Minibinder edits against a GGDEF domain-containing protein

The surface covered by the starting binder was the largely hydrophobic face of a helix near the N-terminus of the target, a GGDEF domain-containing protein from Actinomycetota. The binder was a helical miniprotein of 94 residues.

Target sequence: MALRIGDEIALVIIKKASKAWLIMTSFDSSSFDRLTGLMTPVYFYESLSRLRSWAQRSDNPVTLIAINLKDLSDDQLLEVARELNSELRGGDLLARMAPKRFLLALVADQLGARQFLFRITNKIKEASNYQLIELSPSKDLAEALSEIDI

Starting binder: SKDMKLFKRIIRKLYKMSKEQRIKFLARFVAIMAKFGRLEIAKEFAPLMLELIDAFKANPGLYEAKMAEEDDEEEEDENMSPALRAAIEDLIDQ

Co-folded model of the target and the binder:
């Protein structure tokens, strides 16, 4: 028995797919951390992937700096975020990766990144430690980021 | 509605593809959405899109009617982040 339900099936499917699409794309507040306004981990991952592709083509180094913070109030956390942002250049990335961990990507080798770190340690007293990882062209980004997950 | 225009661009692209190409495109789409923390809903979306295109292929007149519908409640309804939009547009333009 042939039925004329093909039109109704398509209309139901497009309604479901449209709702899924709108939910999936309309709540992209996850690009930025609600407290600090810094990038979220997912947004940082994609942005870093693009930065690395550019850096590889232009023969530029990229270095990651992980900053582990002490227990801070929300106001202290905001102030640290503002001070870090004020030191960044246009190509640099800054994200909040965990409640007490910030991650930067600098277009710089380890020496340049250490010089940057020296400048900010006089301003940022709230860090408990730092970690630097220079990204080699062959290192998987997921692996590099997992090395920072303490 | 700018977000709905992008949705229609995806439908049009999938409609022109073979089934094998649609499966590959949607797998890459899910991988992109997973990077944005949308894995679970993207896993629901992808099979719906495969079924939708099959249904539209079976009824081209309905496809044409739905794609011709105006979606003009837009300018203020841009909720998608620039990064997510760029990632989706990059996928479409491949």
């Amino acid at each position: 028995m042939a039925l004329r339900i093909g039109d109704e099936i398509a209309l139901v499917i497009i309604k479901k797919a449209s709702k899924a699409w709108l939910i999936m794309t309309s709540f992209d507040s996850s690009s930025f951390d609600r407290l600090t306004g810094l990038m979220t981990p997912v947004y940082f991952y994609e942005s870093l992937s693009r930065l690395r592709s550019w850096a590889q083509r232009s023969d530029n180094p990229v270095t990651l700096i992980a900053i582990n913070l002490k227990d801070l109030s929300d106001d202290q956390l905001l102030e640290v975020a503002r001070e870090l942002n004020s030191e960044l250049r246009g190509g640099d990335l800054l994200a909040r990766m965990a409640p007490k961990r910030f991650l930067l990507a600098l277009v710089a080798d380890q020496l340049g990144a250490r010089q940057f770190l020296f400048r900010i340690t006089n301003k940022i007293k709230e860090a408990s430690n730092y970690q630097l990882i220079e990204l080699s062209p062959s290192k998987d980004l997921a692996e590099a980021l997992s090395e920072i997950d303490i | 509605s700018k977000d709905m225009k992008l949705f229609k661009r995806i439908i049009r692209k999938l409609y022109k593809m073979s089934k094998e190409q649609r499966i590959k495109f949607l797998a890459r789409f899910v991988a992109i959405m997973a990077k944005f923390g949308r894995l679970e809903i993207a896993k629901e979306f992808a099979p719906l899109m495969l079924e939708l295109i099959d249904a539209f292929k079976a009824n081209p007149g309905l496809y044409e009617a739905k794609m011709a519908e105006e979606d003009d409640e837009e300018e203020e309804d841009e909720n998608m982040s620039p990064a997510l939009r760029a990632a989706i547009e990059d996928l479409i333009d491949q």

Binder helix 3 ran along the target from A10 to M24, while side chains from several binder helices gathered around target W21 and M24. All structures and changes in binding described here were computed, not measured. Each mutant was compared with the parent sequence, meaning the best design up to that point.

Mutant 1. A83G removed a methyl group from binder helix 5, where the alanine had no lasting contact with the target. The model estimated that binding was essentially unchanged, and the edit was not kept. The glycine only grazed target L35, T36 and L78, probably too lightly to matter, and binder K66 left target L11.

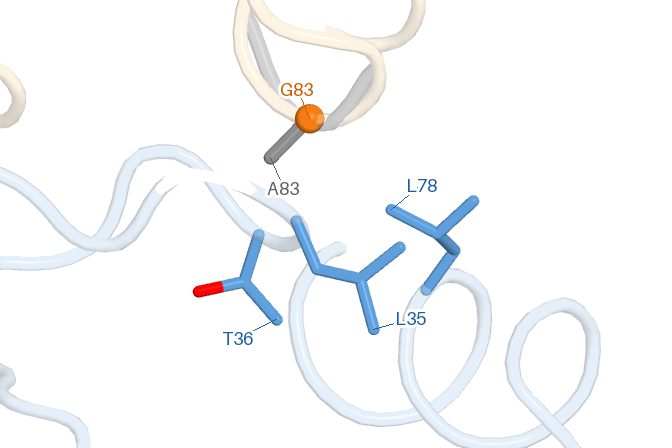
A83G near target L35, T36 and L78, with the old side chain in gray, the new residue in orange and target residues in blue. Throughout, dashed lines are the polar contacts of just the one model drawn; a bond that most other predictions lack is treated as absent in the text.

Mutant 2. L84K put a lysine in helix 5 in place of a leucine that rested on target T25. The binder bearing it was predicted to engage the target about as tightly as the parent sequence, which was retained. The lysine hydrogen-bonded to the backbone of target M24, and binder R38 gained a hydrogen bond to target S26. These polar contacts may only have offset the lost packing.

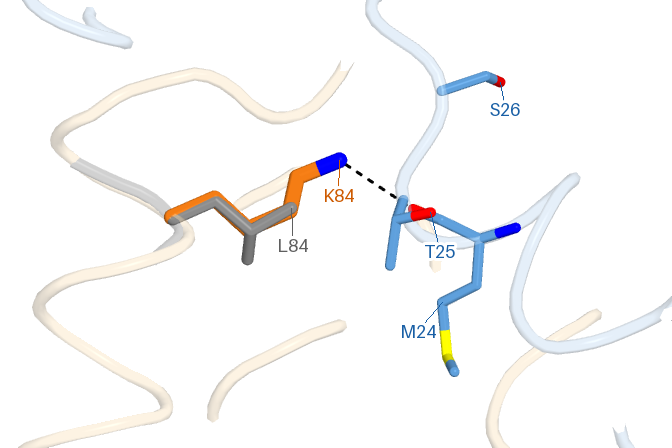
L84K with target M24, T25 and S26.

Mutant 3. F45H changed the helix 3 phenylalanine that sat among target A17, A20, W21 and M24. In predicted binding, the advantage went to the parent sequence. The mutant could not be placed reliably on the target, so its contacts were unknown. A smaller, polar ring was probably a poor match for this nonpolar patch.

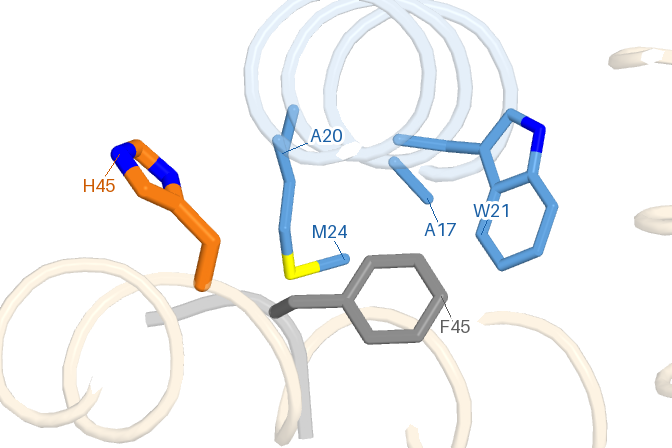
F45H overlaid on the parent pose, with target A17, A20, W21 and M24.

Mutant 4. L52W enlarged a helix 3 residue that lay against target I13 and I14. The mutant was predicted to bind more loosely than the parent sequence and was dropped. No dependable bound arrangement emerged. The indole may have been too bulky for a place where leucine let the two helices lie close.

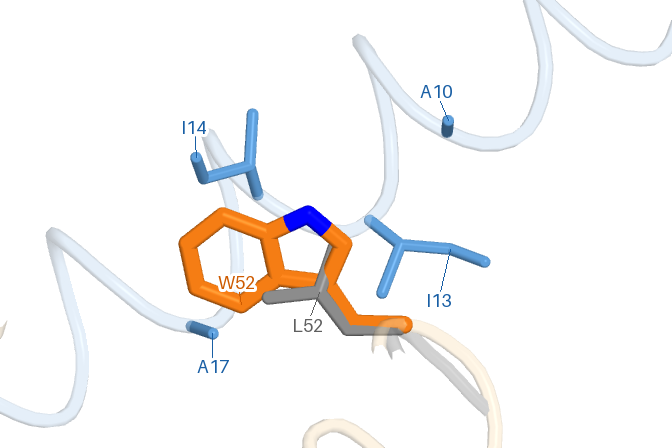
L52W overlaid on the parent pose, with target A10, I13, I14 and A17.

Mutant 5. F7I replaced a helix 1 ring that touched target A17, S18 and W21. The result was a comparable predicted hit, and the parent sequence stayed. The isoleucine reached only W21, and binder M4, K66 and M80 lost their respective contacts with target L22, L11 and W21. Hydrophobic contact with W21 was perhaps the main contribution of this position.

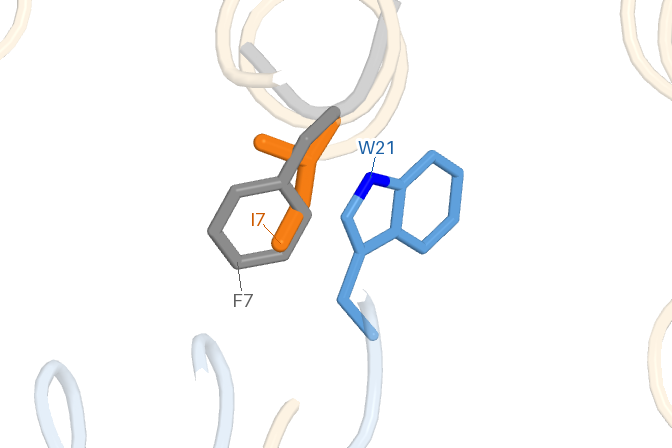
F7I beside target W21.

Mutant 6. D3M replaced a helix 1 aspartate whose backbone hydrogen-bonded to target W21. By the model's estimate binding hardly changed, so the edit was set aside. Methionine kept that bond, which needed no particular side chain, and added packing on target T25 that apparently counted for little.

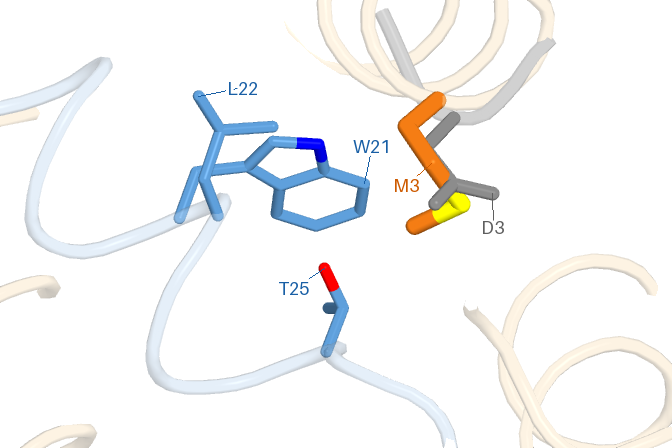
D3M with target W21, L22 and T25.

Mutant 7. I41L moved the branch point of a helix 3 side chain that contacted target A20, I23 and M24. This binder was expected to hold the target as tightly as the parent sequence did, and was not adopted. Leucine kept I23 and M24 but lost A20, suggesting that this last contact was dispensable.

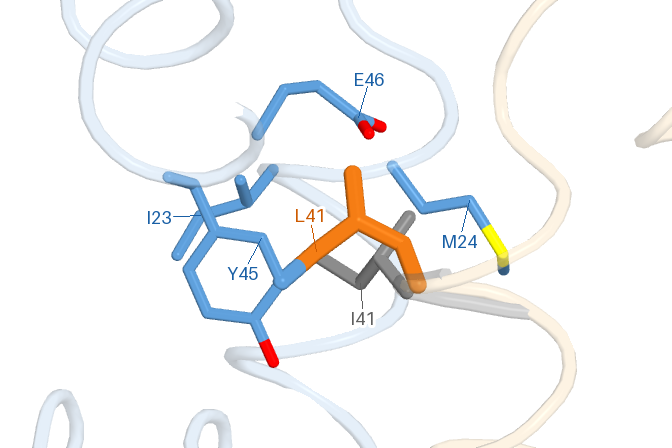
I41L with target I23, M24, Y45 and E46.

Mutant 8. K35R exchanged one positive residue for another in helix 2, where the lysine made no consistent target contact. The computed comparison was a tie, leaving the parent sequence in place. Arginine found no steady partner either, which likely explained the result.

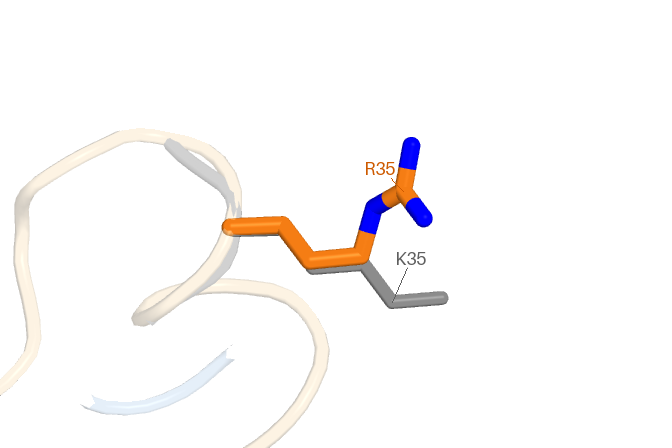
K35R, with no target residue near enough to be drawn.

Mutant 9. K35P and F36Y in helix 2 were combined with A83G in helix 5. None of the old residues had a persistent target contact. The logged prediction was a tighter binder than the parent sequence, and all three edits were carried forward. The binder shifted its pose and reached target loops and a second helix. Binder P35 lay against target N85 and L88, binder Y36 against target G37, L38 and N85, and binder G83 made a backbone-to-backbone hydrogen bond with target L35. The backbones of binder I32 and G37 also bonded to target N85 and Y43, respectively, and binder A34 met target G90. The broader interface plausibly accounted for the gain. A83G alone had been neutral, and no single edit could be credited.

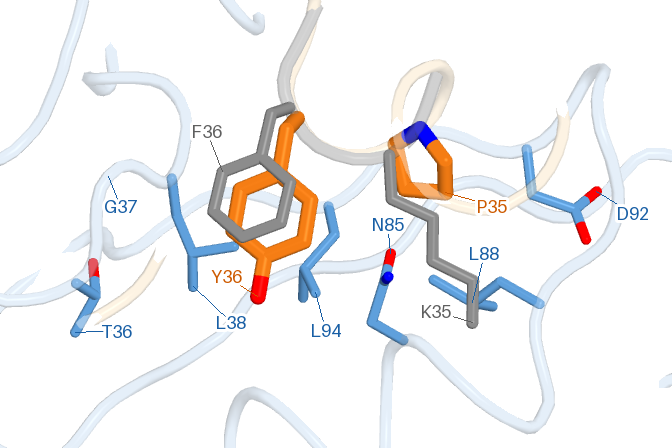
K35P and F36Y with target G37, L38, N85 and L88.

Mutant 10. Y36H, L48V and A55V were made together. The tyrosine had touched target G37, L38 and N85, while in helix 3 the leucine had touched target K16 and A17 and the alanine target A10. The combination gave a weaker predicted hit than the parent sequence and was discarded. Both valines kept the old partners, but histidine traded the tyrosine's packing for a hydrogen bond to the backbone of target G37. Binder R38 switched from that backbone to the backbone of target S26, binder A34 and P35 lost target G90 and N85, and helix 5 gained target L78 and R82. Poorer packing around binder position 36 was a plausible cause, although valine's modest helix propensity could also have contributed.

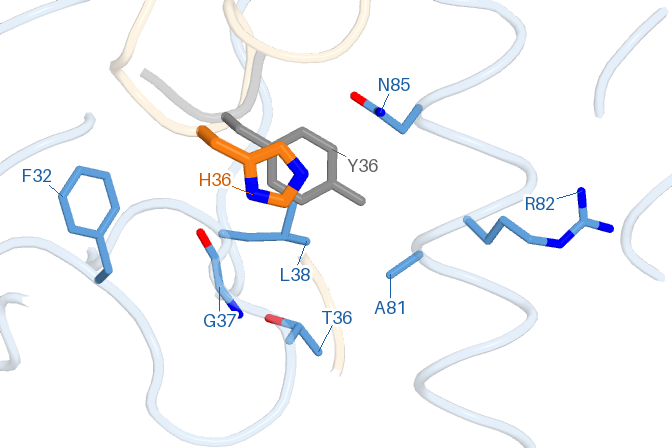
Y36H with target T36, G37, L38 and N85.

Mutant 11. M33F placed a ring in helix 2, where methionine had leaned on target M24. The model estimated that it diminished binding, and it was not kept. Phenylalanine still reached M24, but neighboring binder I32, A34 and P35 lost their respective contacts with target N85, G90 and L88. The rigid ring may have nudged this stretch away from the target.

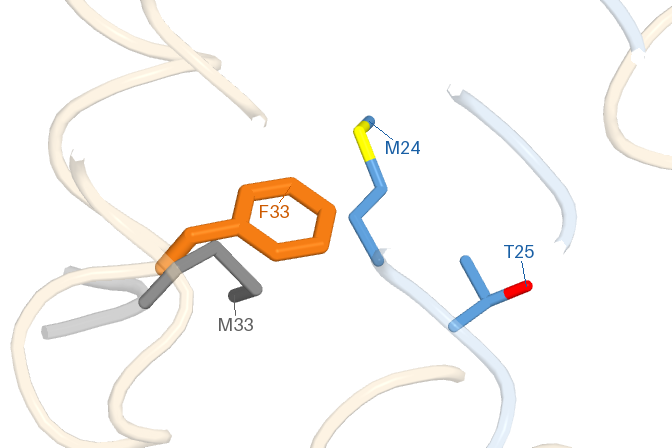
M33F beside target M24 and T25.

Mutant 12. F45P put proline into helix 3, where the phenylalanine now contacted target A20, W21 and M24. The binder bearing it was predicted to engage less tightly than the parent sequence, which stood. Proline kept A20 and M24 but lost W21. Despite some new contacts elsewhere, binder I32 and Y36 let go of target N85, and binder A34 of target G90. Together with F45H, this suggested a need for a large nonpolar side chain, though proline may also have distorted the helix.

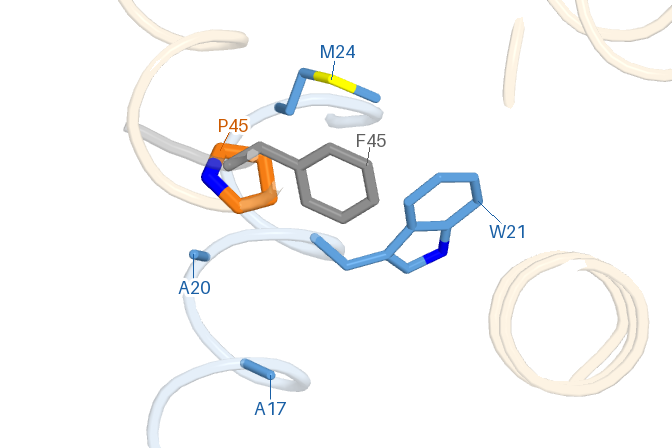
F45P with target A17, A20, W21 and M24.

Mutant 13. I41T introduced a smaller, more polar residue where isoleucine touched target A20, I23 and M24. Against the parent sequence, the predicted advantage went to the mutant, which became the new parent. Threonine touched only M24, and in helix 5 binder A87 gained target R82. The local contacts did not explain the improvement. Since the similarly sized leucine had been neutral in the earlier pose, reduced bulk may have let the binder settle differently.

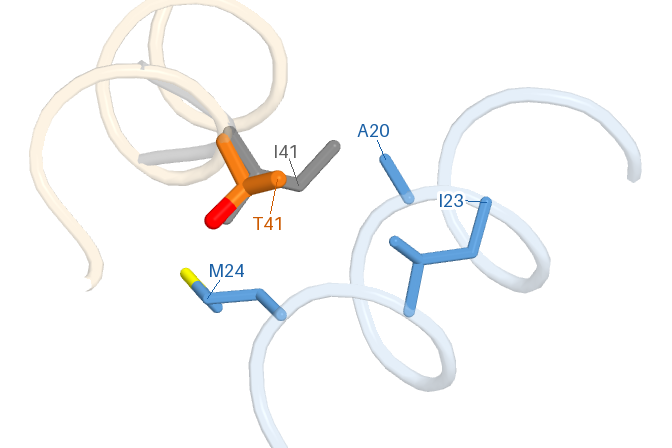
I41T with target A20, I23 and M24.

Mutant 14. G83W added an indole to the helix 5 position whose backbone bonded to that of target L35. The prediction was logged as a far looser binder than the parent sequence, and the edit was rejected. Tryptophan lay on target G37, but the L35 bond disappeared, as did contacts from binder I32 and P35 to target N85 and from binder A34 to target G90. Its bulk probably prevented the close approach that glycine allowed.

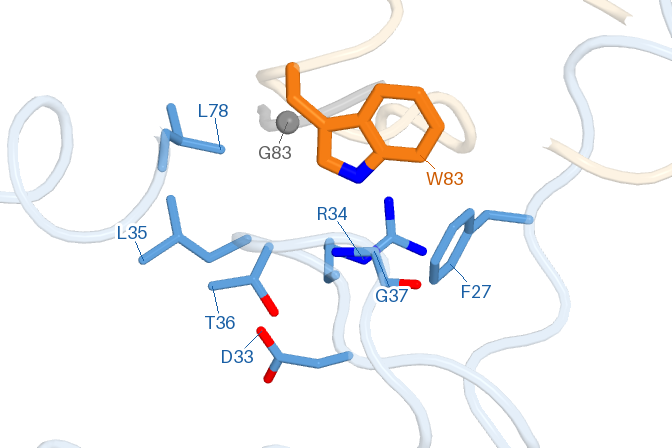
G83W with target L35, T36, G37 and L78.

Mutant 15. I32W enlarged a helix 2 residue whose only contact was a hydrogen bond from its backbone to target N85. This was a far stronger predicted hit than the parent sequence, and the edit was carried forward. Tryptophan preserved the bond and packed against target S86. Binder P35 gained a backbone-to-backbone bond with target L94 and binder D90 met target R82, while binder M4 left target L22. The broad ring likely covered surface that isoleucine could not reach and steadied the neighboring contacts.

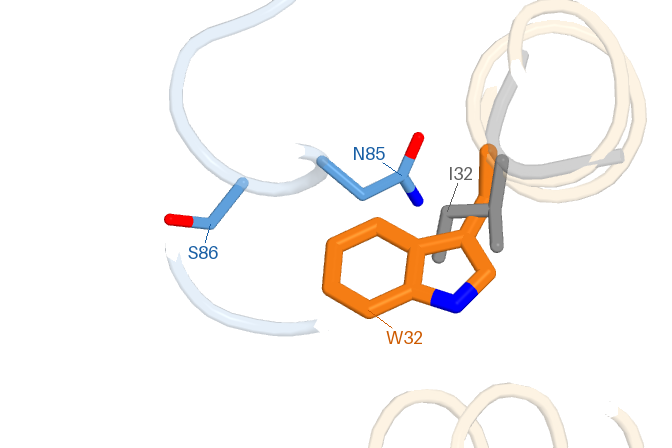
I32W beside target N85 and S86.

Mutant 16. W32H put a smaller ring at the same position, where tryptophan contacted target N85 and S86. The model estimated weaker binding, so tryptophan stayed. Histidine kept the backbone bond to N85 but lost the packing on S86, supporting the inference that the large ring itself mattered.

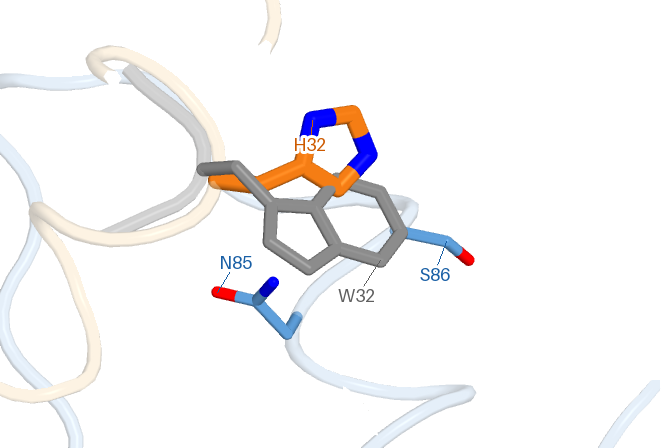
W32H beside target N85 and S86.

Mutant 17. N79G removed the side chain of a binder loop residue that shared a backbone hydrogen bond with target F27. This binder was predicted to engage about as tightly as the parent sequence, which was retained. Glycine only brushed target T25, S26 and F27, and binder R38 lost its bond to the backbone of target M24. A new salt bridge between binder E78 and target R34 may have compensated.

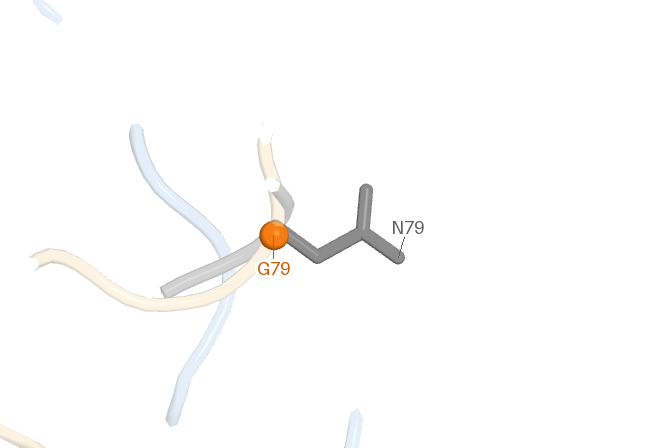
N79G, with no target residues drawn.

The best design overall was mutant 15, carrying I32W, K35P, F36Y, I41T and A83G. It was predicted to bind far better than the starting design, with a confidently modelled interface.

Final binder: SKDMKLFKRIIRKLYKMSKEQRIKFLARFVAWMAPYGRLETAKEFAPLMLELIDAFKANPGLYEAKMAEEDDEEEEDENMSPGLRAAIEDLIDQ

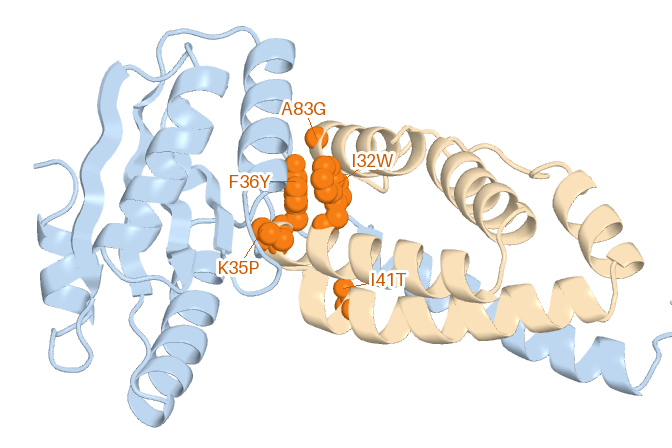
The final complex, with the target in pale blue, the binder in pale orange and side chains that differ from the start as orange spheres.

The predictions favored a nonpolar face against the target helix bearing I13, I14, W21 and M24, with a large hydrophobic ring at binder position 45, leucine at 52, flexible methionine at 33 and the smaller threonine at 41. They also favored extending the interface to target L35–L38 and N85–L94, with tryptophan at binder position 32 and the combination of binder P35, Y36 and G83. Much of that extension involved backbone hydrogen bonds, which require a close approach. The changes to avoid, by these predictions, were bulky rings at binder positions 33, 52 and 83, histidine or proline at 45, histidine at 32, and Y36H combined with L48V and A55V.